Biochemist: The target is a Cupin type-2 domain-containing protein.
Target sequence: MAAQVFLKRGCVVASHRHESEQLTYILEGSLEFTLPSGKVRVGEGQVLVIPSNMEHGAMALEDTLDLDIFSPIREGWLTGQDHYLRRER
Starting binder sequence: DSDRELFRALLKLIMDNPLTKEERREFSEALSDPEKMERFLRRIVKDPEERRRFFEAFKEAFHVVRIYIEPPN

Backbone model:
Amino acid sequence: MAAQVFLKRGCVVASHRHESEQLTYILEGSLEFTLPSGKVRVGEGQVLVIPSNMEHGAMALEDTLDLDIFSPIREGWLTGQDHYLRRER
Amino acid sequence: DSDRELFRALLKLIMDNPLTKEERREFSEALSDPEKMERFLRRIVKDPEERRRFFEAFKEAFHVVRIYIEPPN
Repeated sequence: MAAQVFLKRGCVVASHRHESEQLTYILEGSLEFTLPSGKVRVGEGQVLVIPSNMEHGAMALEDTLDLDIFSPIREGWLTGQDHYLRRER
Repeated sequence: DSDRELFRALLKLIMDNPLTKEERREFSEALSDPEKMERFLRRIVKDPEERRRFFEAFKEAFHVVRIYIEPPN
């Protein structure tokens, strides 16, 4: 599964974990990830691979366009159980 | 396994073909348009086998989910 994620500067993705391994590719902008190992800044053109079940959170340091690939698919995103990511009113 | 193939194909594409800012913009626009993606890959990925593998994985496994995240303020 792939997701195109638009994050406004200053937004926070709450720390969580999931079975899926995650590839994060920053197309524009930059994110600061909070990992068990510490904080990591991922800027445009850079990638981060998050192993299965590793806790991670993120903060957008600027307006960011991010492409995430999950393997296996994250069922929560398919069923709409990703309330921490929703922007809908 | 198609999700794993897309994962691996994208990672290999990025490692073998570091994209410029303009190329990343073009790639982003091509995510929703298979014809643009095919043309983009023909220009960027020189290895025909890598190009074909990524494009096939893209067509099979890529489900675009748009997520917008805003700060509380």
Both structures and outcomes here are computed, not measured: each mutation's effect comes from comparing how a prediction model rates the interface before and after. The first round combines R4→Q and F62→Y on the binder's helices 1 and 4 with Y68→I on its strand. What happens?

Structural biologist: Predicted affinity is essentially unchanged, so the baseline stays. The binder's R4 bonds to the target's S71 through its backbone, and Q4 keeps that bond. Y62 still touches the target's A2 but loses L67, and I68 largely gives up F6. The binder's E70 gains contact with the target's K8, which may offset those small losses.

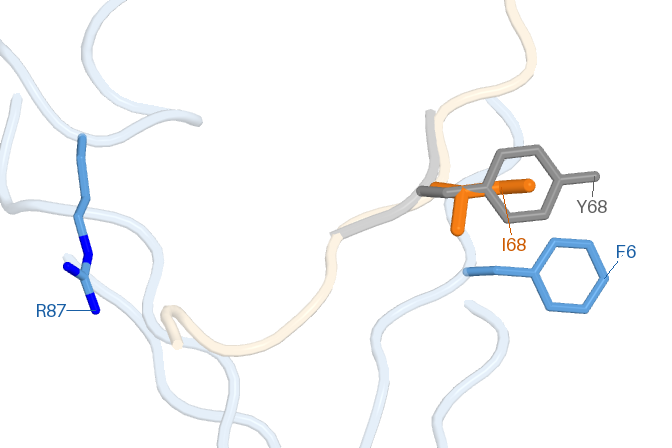
In this close-up of Y68→I, the old side chain is gray, the new one orange, and the target's F6 and R87 are blue. Throughout, dashed lines are the polar contacts of just the one model drawn; some don't hold up in repeat predictions, and the text doesn't count them.

Biochemist: Next, from the same baseline, come L19→P in a loop, plus F27→I and S28→A on helix 2.

Structural biologist: That is a poorer predicted binder, and it is dropped. The binder's F27 lies against the target's Y25, L27 and L67, and I27 keeps only weak contact with them. A28 loses the hydrogen bond S28 makes to the target's Q4, while P19 gains contact with Y25. The smaller, non-aromatic side chain at 27 probably fills this greasy patch less well, though the three changes can't be separated.

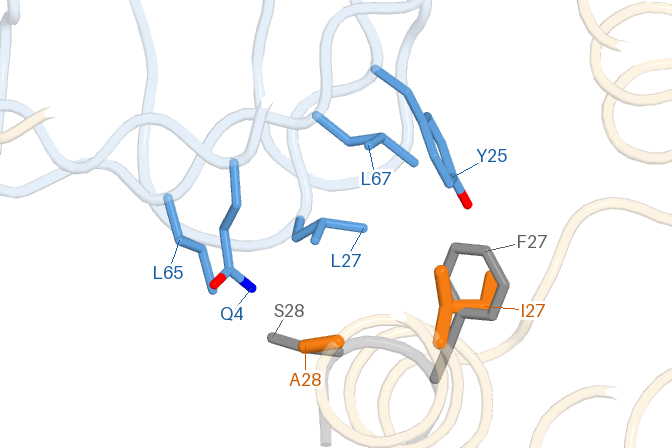
Close-up of F27→I and S28→A, with the target's Q4, Y25, L27, L65 and L67.

Biochemist: What about L10→W on helix 1, F27→Y on helix 2 and F62→L on helix 4?

Structural biologist: By the model, this version is less likely to bind, so the baseline holds. W10 trades the target's L23 for A2 and L67 while keeping I69. Y27 loses L27, and L62 loses L67. Several new contacts appear elsewhere, so contact loss alone doesn't explain the result; the bulk of tryptophan may disturb the fit of helix 1.

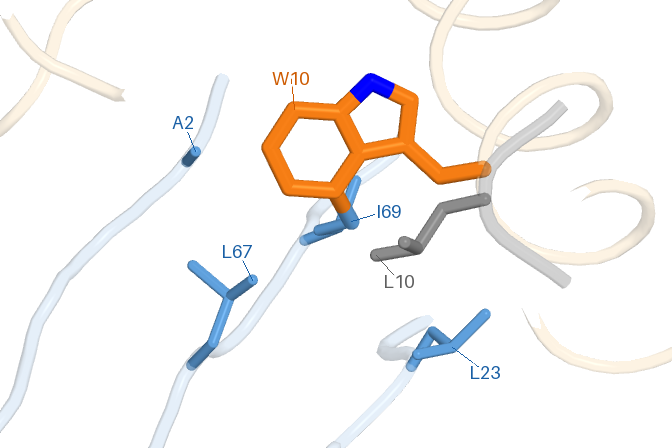
Close-up of L10→W, with the target's A2, L23, L67 and I69.

Biochemist: Now K21→R on helix 2, with V65→G, R66→K and E70→D around the strand.

Structural biologist: This one is predicted to bind better, and all four mutations become the baseline. R21 forms a salt bridge with the target's E44, and D70 forms one with its R87. G65 bonds through its backbone to the target's A2 as well as Q4, whereas V65 reached only Q4. K66 swaps a hydrogen bond to Q4 for contact with F6. The added charge pairs plausibly help, but no single mutation can claim the gain.

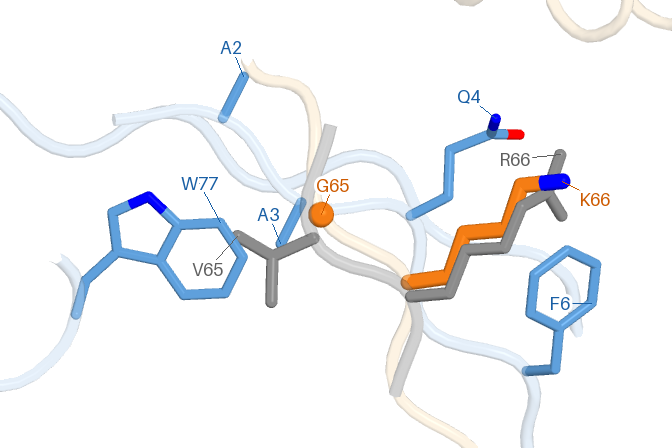
Close-up of V65→G and R66→K, with the target's A2, A3, Q4, F6 and W77.

Biochemist: On that new baseline, D1→V, L6→A and H63→E?

Structural biologist: They are expected to reduce affinity, and the baseline stays. The binder's L6 rests on the target's I69, and A6 has no lasting contact there. Residues 1 and 63 had only marginal contacts, which also vanish. Losing greasy surface at position 6 is the likeliest cause.

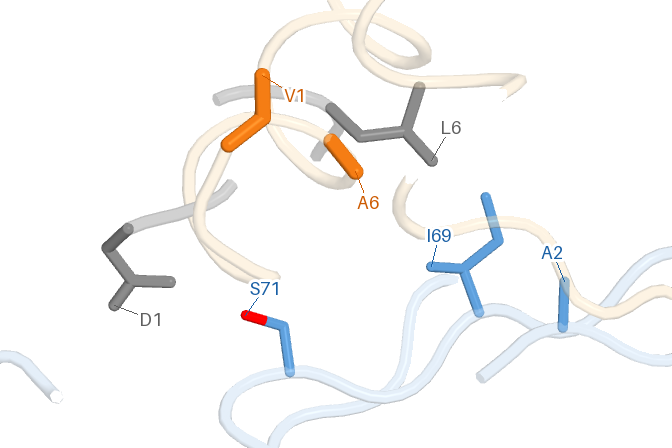
Close-up of L6→A and D1→V, with the target's A2, I69 and S71.

Biochemist: Then R24→L and F27→N on helix 2, with D70→R on the strand.

Structural biologist: Predicted binding becomes far worse, and these are not kept. The model no longer places the binder reliably, so new contacts can't be read. Before, R24 had a salt bridge with the target's E44, a side-chain hydrogen bond to the backbone of L27, and contacts with Y25 and G45. The set removes that charge, puts a polar residue at a greasy site, and sets R70 near the target's R87, where like charges should repel.

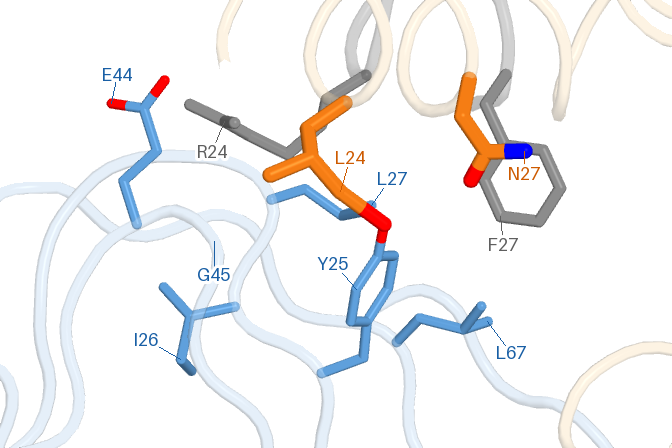
Close-up of R24→L and F27→N, with the target's Y25, I26, L27, E44, G45 and L67.

Biochemist: What do G65→V, K66→R and Y68→N do?

Structural biologist: Together they make a poorer predicted binder, so the baseline is unchanged. V65 loses the backbone bond to the target's A2 but keeps the one to Q4. R66 leaves F6 for a hydrogen bond to Q4, and N68 mostly loses F6. A new salt bridge between the binder's R25 and the target's E28 doesn't compensate. Less contact with aromatic F6 may be part of the reason.

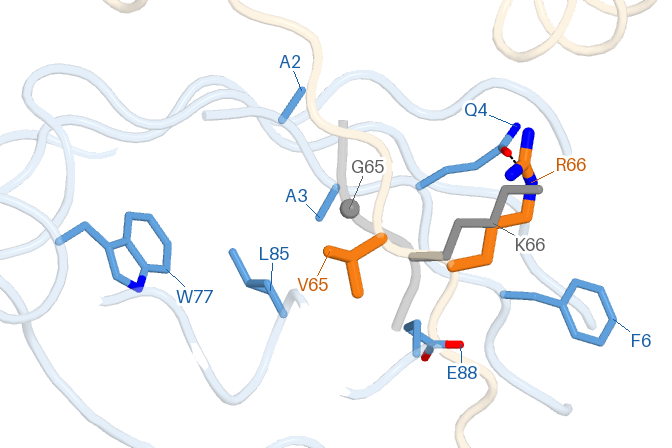
Close-up of G65→V, K66→R and their surroundings, with the target's A2, A3, Q4, F6, W77, L85 and E88.

Biochemist: Next are D3→L on helix 1, R21→Y on helix 2 and I69→F on the strand.

Structural biologist: The model expects much weaker binding, and the baseline stands. L3 loses the side-chain hydrogen bond to the backbone of the target's M1, and Y21 loses the salt bridge with E44. F69 gives up V5 and a backbone bond to K8, reaching V13, Y84 and L85 instead. A larger ring at 69 may fit poorly beside the target's strand, but the lost polar contacts could matter as much.

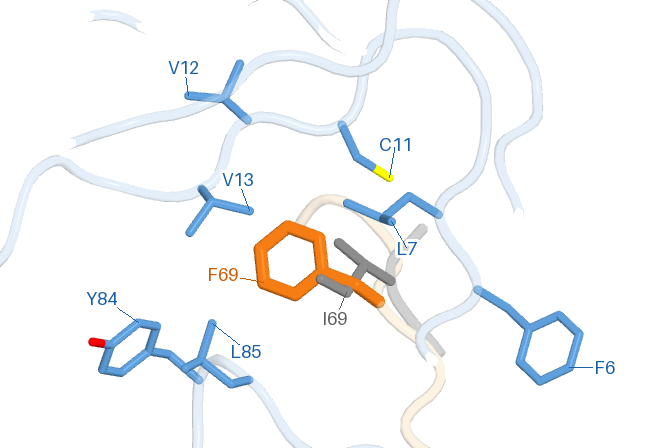
Close-up of I69→F, with the target's F6, L7, C11, V12, V13, Y84 and L85.

Biochemist: And three on helix 1: R4→Y, L6→E and L10→H?

Structural biologist: This is another large predicted loss, so nothing carries over. Y4 gains a hydrogen bond to the target's E21 and touches I69, F70 and S71. But E6 and H10 make no lasting contact, where both leucines had rested on I69. Polar side chains are an unlikely match for that greasy residue, and the new contacts of Y4 don't rescue the set.

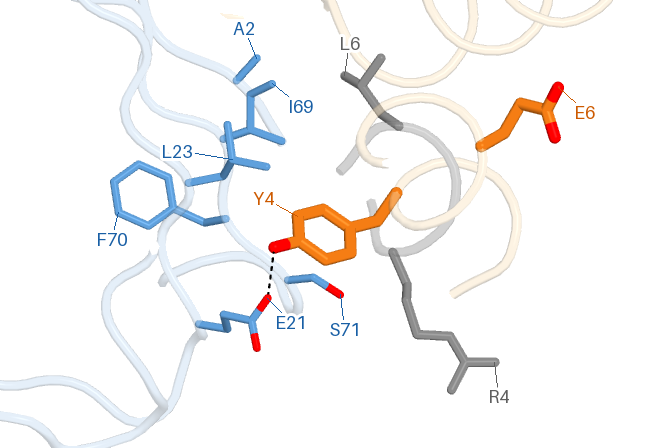
Close-up of R4→Y and L6→E, with the target's A2, E21, L23, I69, F70 and S71.

Biochemist: The next set is L11→K, L31→H, K66→R and I69→T.

Structural biologist: It comes out level with the baseline, which therefore remains. K11 still touches the target's L23. H31 swaps contact with L67 for a hydrogen bond to Q4. R66 also bonds to Q4, and T69 adds a side-chain bond to the backbone of F6 while losing V5 and K8. New polar contacts may roughly balance the greasy ones lost.

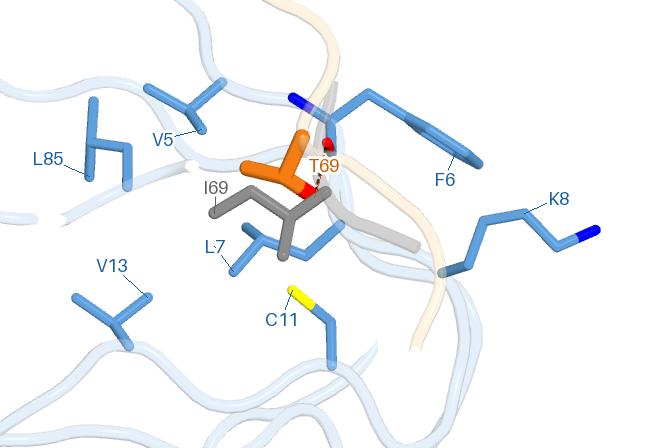
Close-up of I69→T, with the target's V5, F6, L7, K8, C11, V13 and L85.

Biochemist: How about D1→L, F7→Y, L19→M and V64→I?

Structural biologist: The model rates this set less likely to bind, and the baseline stays. Y7 gains a hydrogen bond to the target's E21 but loses Q22 and V49. M19 gains Y25, I64 loses A3, and the backbone bond from the binder's G65 to A2 disappears. The contacts are mixed and don't single out a cause.

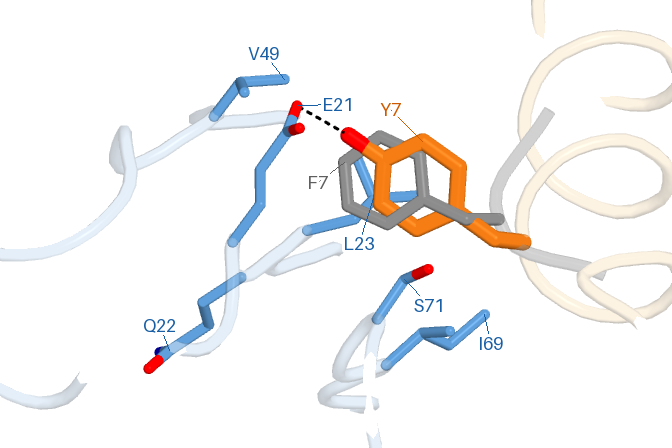
Close-up of F7→Y, with the target's E21, Q22, L23, V49, I69 and S71.

Biochemist: Then three aromatics: D3→Y, L10→W and H63→W?

Structural biologist: Affinity is expected to fall, so they are left out. Y3 touches the target's M1 and I73 but loses the hydrogen bond to M1's backbone. W10 and W63 both reach L67, yet the binder's L6 comes away from I69 and G65 loses its bond to A2. Extra bulk may push neighboring contacts aside.

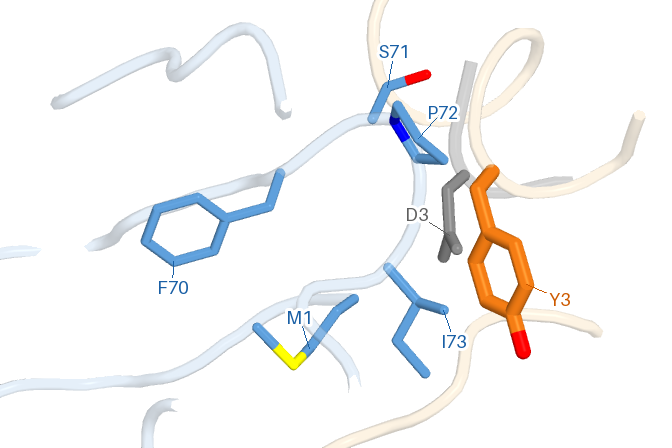
Close-up of D3→Y, with the target's M1, F70, S71, P72 and I73.

Biochemist: What of K66→R, Y68→N and D70→P?

Structural biologist: There is no real change in predicted binding, and the baseline is kept. The binder settles differently on the target. R66 now touches M1 and I73 and bonds to A2 through its backbone, while N68 makes backbone bonds to A2 and Q4. P70 cannot replace the salt bridge with R87. The new backbone bonds may make up for that loss.

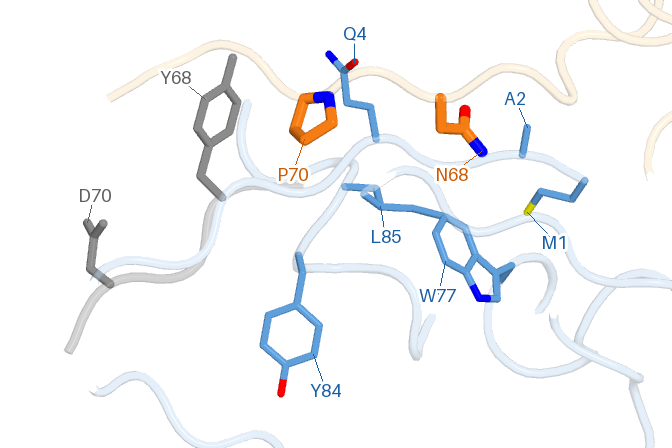
Close-up of Y68→N and D70→P, the old binder laid onto the new pose, with the target's M1, A2, Q4, W77, Y84 and L85.

Biochemist: Next, F7→S on helix 1, L19→A in the loop and R21→K on helix 2?

Structural biologist: Again the prediction is about even, so the baseline doesn't move. That is surprising: S7 loses nearly all of F7's contacts with the target's E21, Q22, L23, V49, I69 and S71, and K21 loses the salt bridge with E44. The contacts don't explain why so little changes.

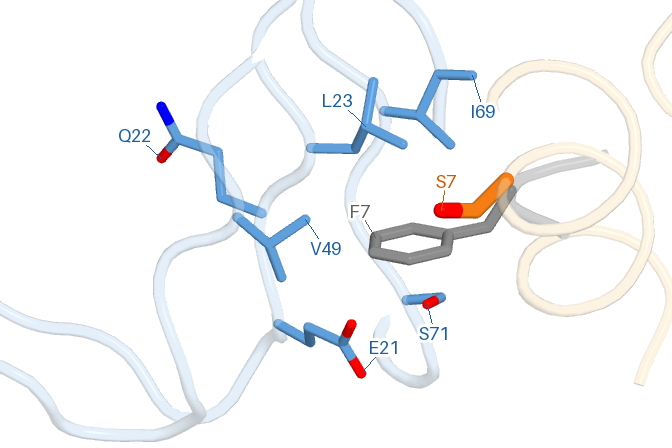
Close-up of F7→S, with the target's E21, Q22, L23, V49, I69 and S71.

Biochemist: Now D3→E and L11→K on helix 1, with H63→R on helix 4.

Structural biologist: This set is a better predicted binder, and all three mutations join the baseline. The binder shifts on the target. E3 keeps I73 but loses M1 and S71, K11 stays on L23, and R63 has no steady contact. Elsewhere, the binder's R25 pairs with the target's E28, and K66 gains a backbone bond to A2. The shift may favor these new polar contacts, but the credit can't be divided.

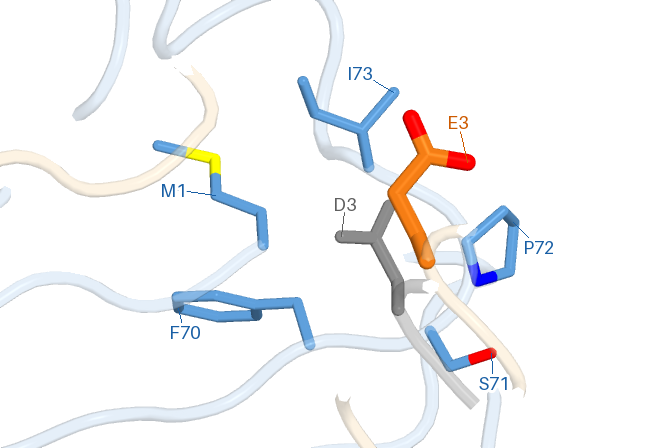
Close-up of D3→E, with the target's M1, F70, S71, P72 and I73.

Biochemist: From there, I14→L, F27→W and D70→E?

Structural biologist: Predicted binding drops sharply, and the baseline stays. L14 still touches the target's Y25. W27 gains L27 but loses Y25, and E70 keeps its other contacts while its salt bridge moves from R87 to R86. The larger ring at 27 may be a poor fit, though the visible changes look too small to explain such a loss.

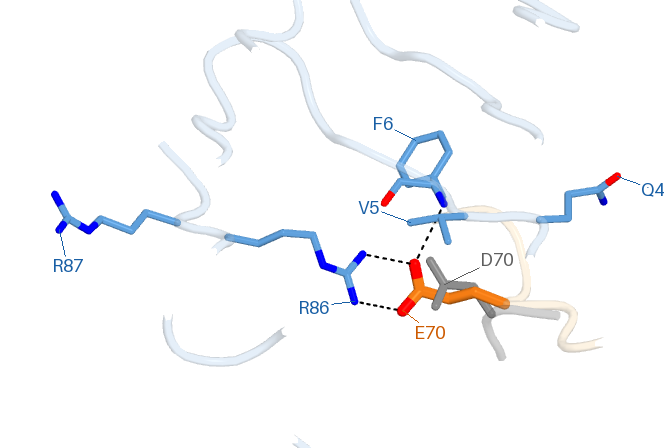
Close-up of D70→E, with the target's Q4, V5, F6, R86 and R87.

Biochemist: And I14→L with S28→T and Y68→H?

Structural biologist: That combination is predicted to bind worse, so it isn't adopted. The binder shifts again. T28 loses the hydrogen bond to the target's Q4. H68 keeps its backbone bond to A2 but loses the one to Q4, along with contacts to A3, W77 and L85. K11 gains a salt bridge with E21, yet the thinner strand contacts probably cost more.

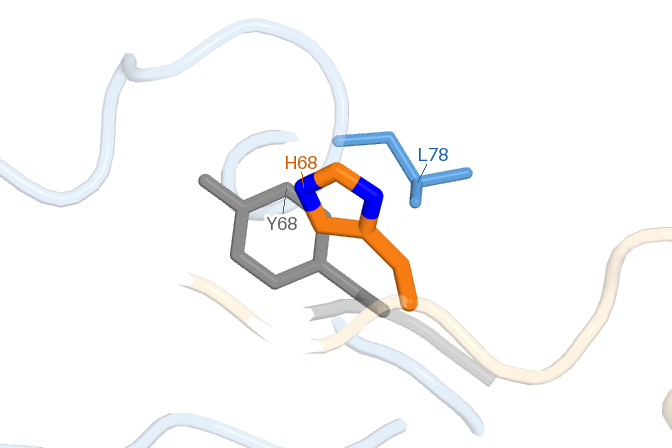
Close-up of Y68→H, the old binder laid onto the new pose, with the target's L78.

Biochemist: What about F7→Y, S28→A and K66→R?

Structural biologist: The model expects enhanced affinity, and all three mutations enter the baseline. Y7 keeps F7's contacts and adds a hydrogen bond to the target's E21. A28 gives up the bond to Q4. R66 keeps its backbone bond to A2 and its contact with I73, and adds M1. The binder's K11 also pairs with E21. More polar contact around that acid is a plausible reason, but the three changes were made together.

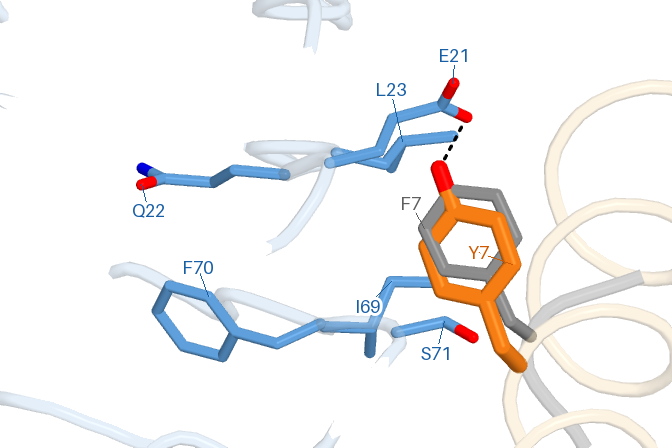
Close-up of F7→Y, with the target's E21, L23, I69, F70, S71 and Q22.

Biochemist: So which design is best overall, and how far is it from the start?

Structural biologist: The last one is, and it is predicted to bind far better than the starting design.
Final binder sequence: DSERELYRALKKLIMDNPLTREERREFAEALSDPEKMERFLRRIVKDPEERRRFFEAFKEAFRVGRIYIDPPN

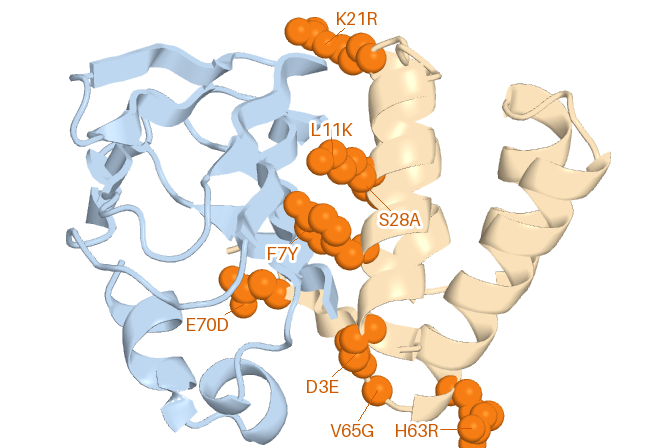
The whole final complex, with the target pale blue, the binder pale orange, and the side chains that differ from the start shown as orange spheres.

Biochemist: What does this target want from a binder?

Structural biologist: The predictions favor a greasy face on helix 1. L6 and L10 meet the target's M1 and I69, and every round replacing either one fares worse, whether with alanine, glutamate, histidine or tryptophan. I14, against Y25, also looks worth keeping, since both rounds with leucine there lose ground. On helix 2, phenylalanine suits position 27: isoleucine, tyrosine, asparagine and tryptophan all appear in poorer rounds, always with other mutations.

Around that core, the target's acids favor basic partners. R24 and R21 pair with E44, R25 with E28, and K11 with E21. Losing R24 coincides with a collapse, though in company; lysine at 21 is tolerated. Position 7 is less settled: tyrosine appears in both a better and a worse round, and serine breaks even. The hydrogen bond from S28 seems dispensable, since alanine is part of the final design.

Along the strand, backbone bonds to A2 and Q4 recur in the final design. Glycine at 65 and a basic residue at 66 are compatible with them. Isoleucine at 69 looks safer than phenylalanine, while threonine holds even. Aspartate suits 70, near R87; arginine there comes with a collapse, although proline breaks even. What the predictions advise against is polar residues on the greasy helix face, oversized rings at 10, 27 or 69, and positive charge beside R87. Most of these mutations were tried in groups, so each lesson is a lead to test, not a proven rule.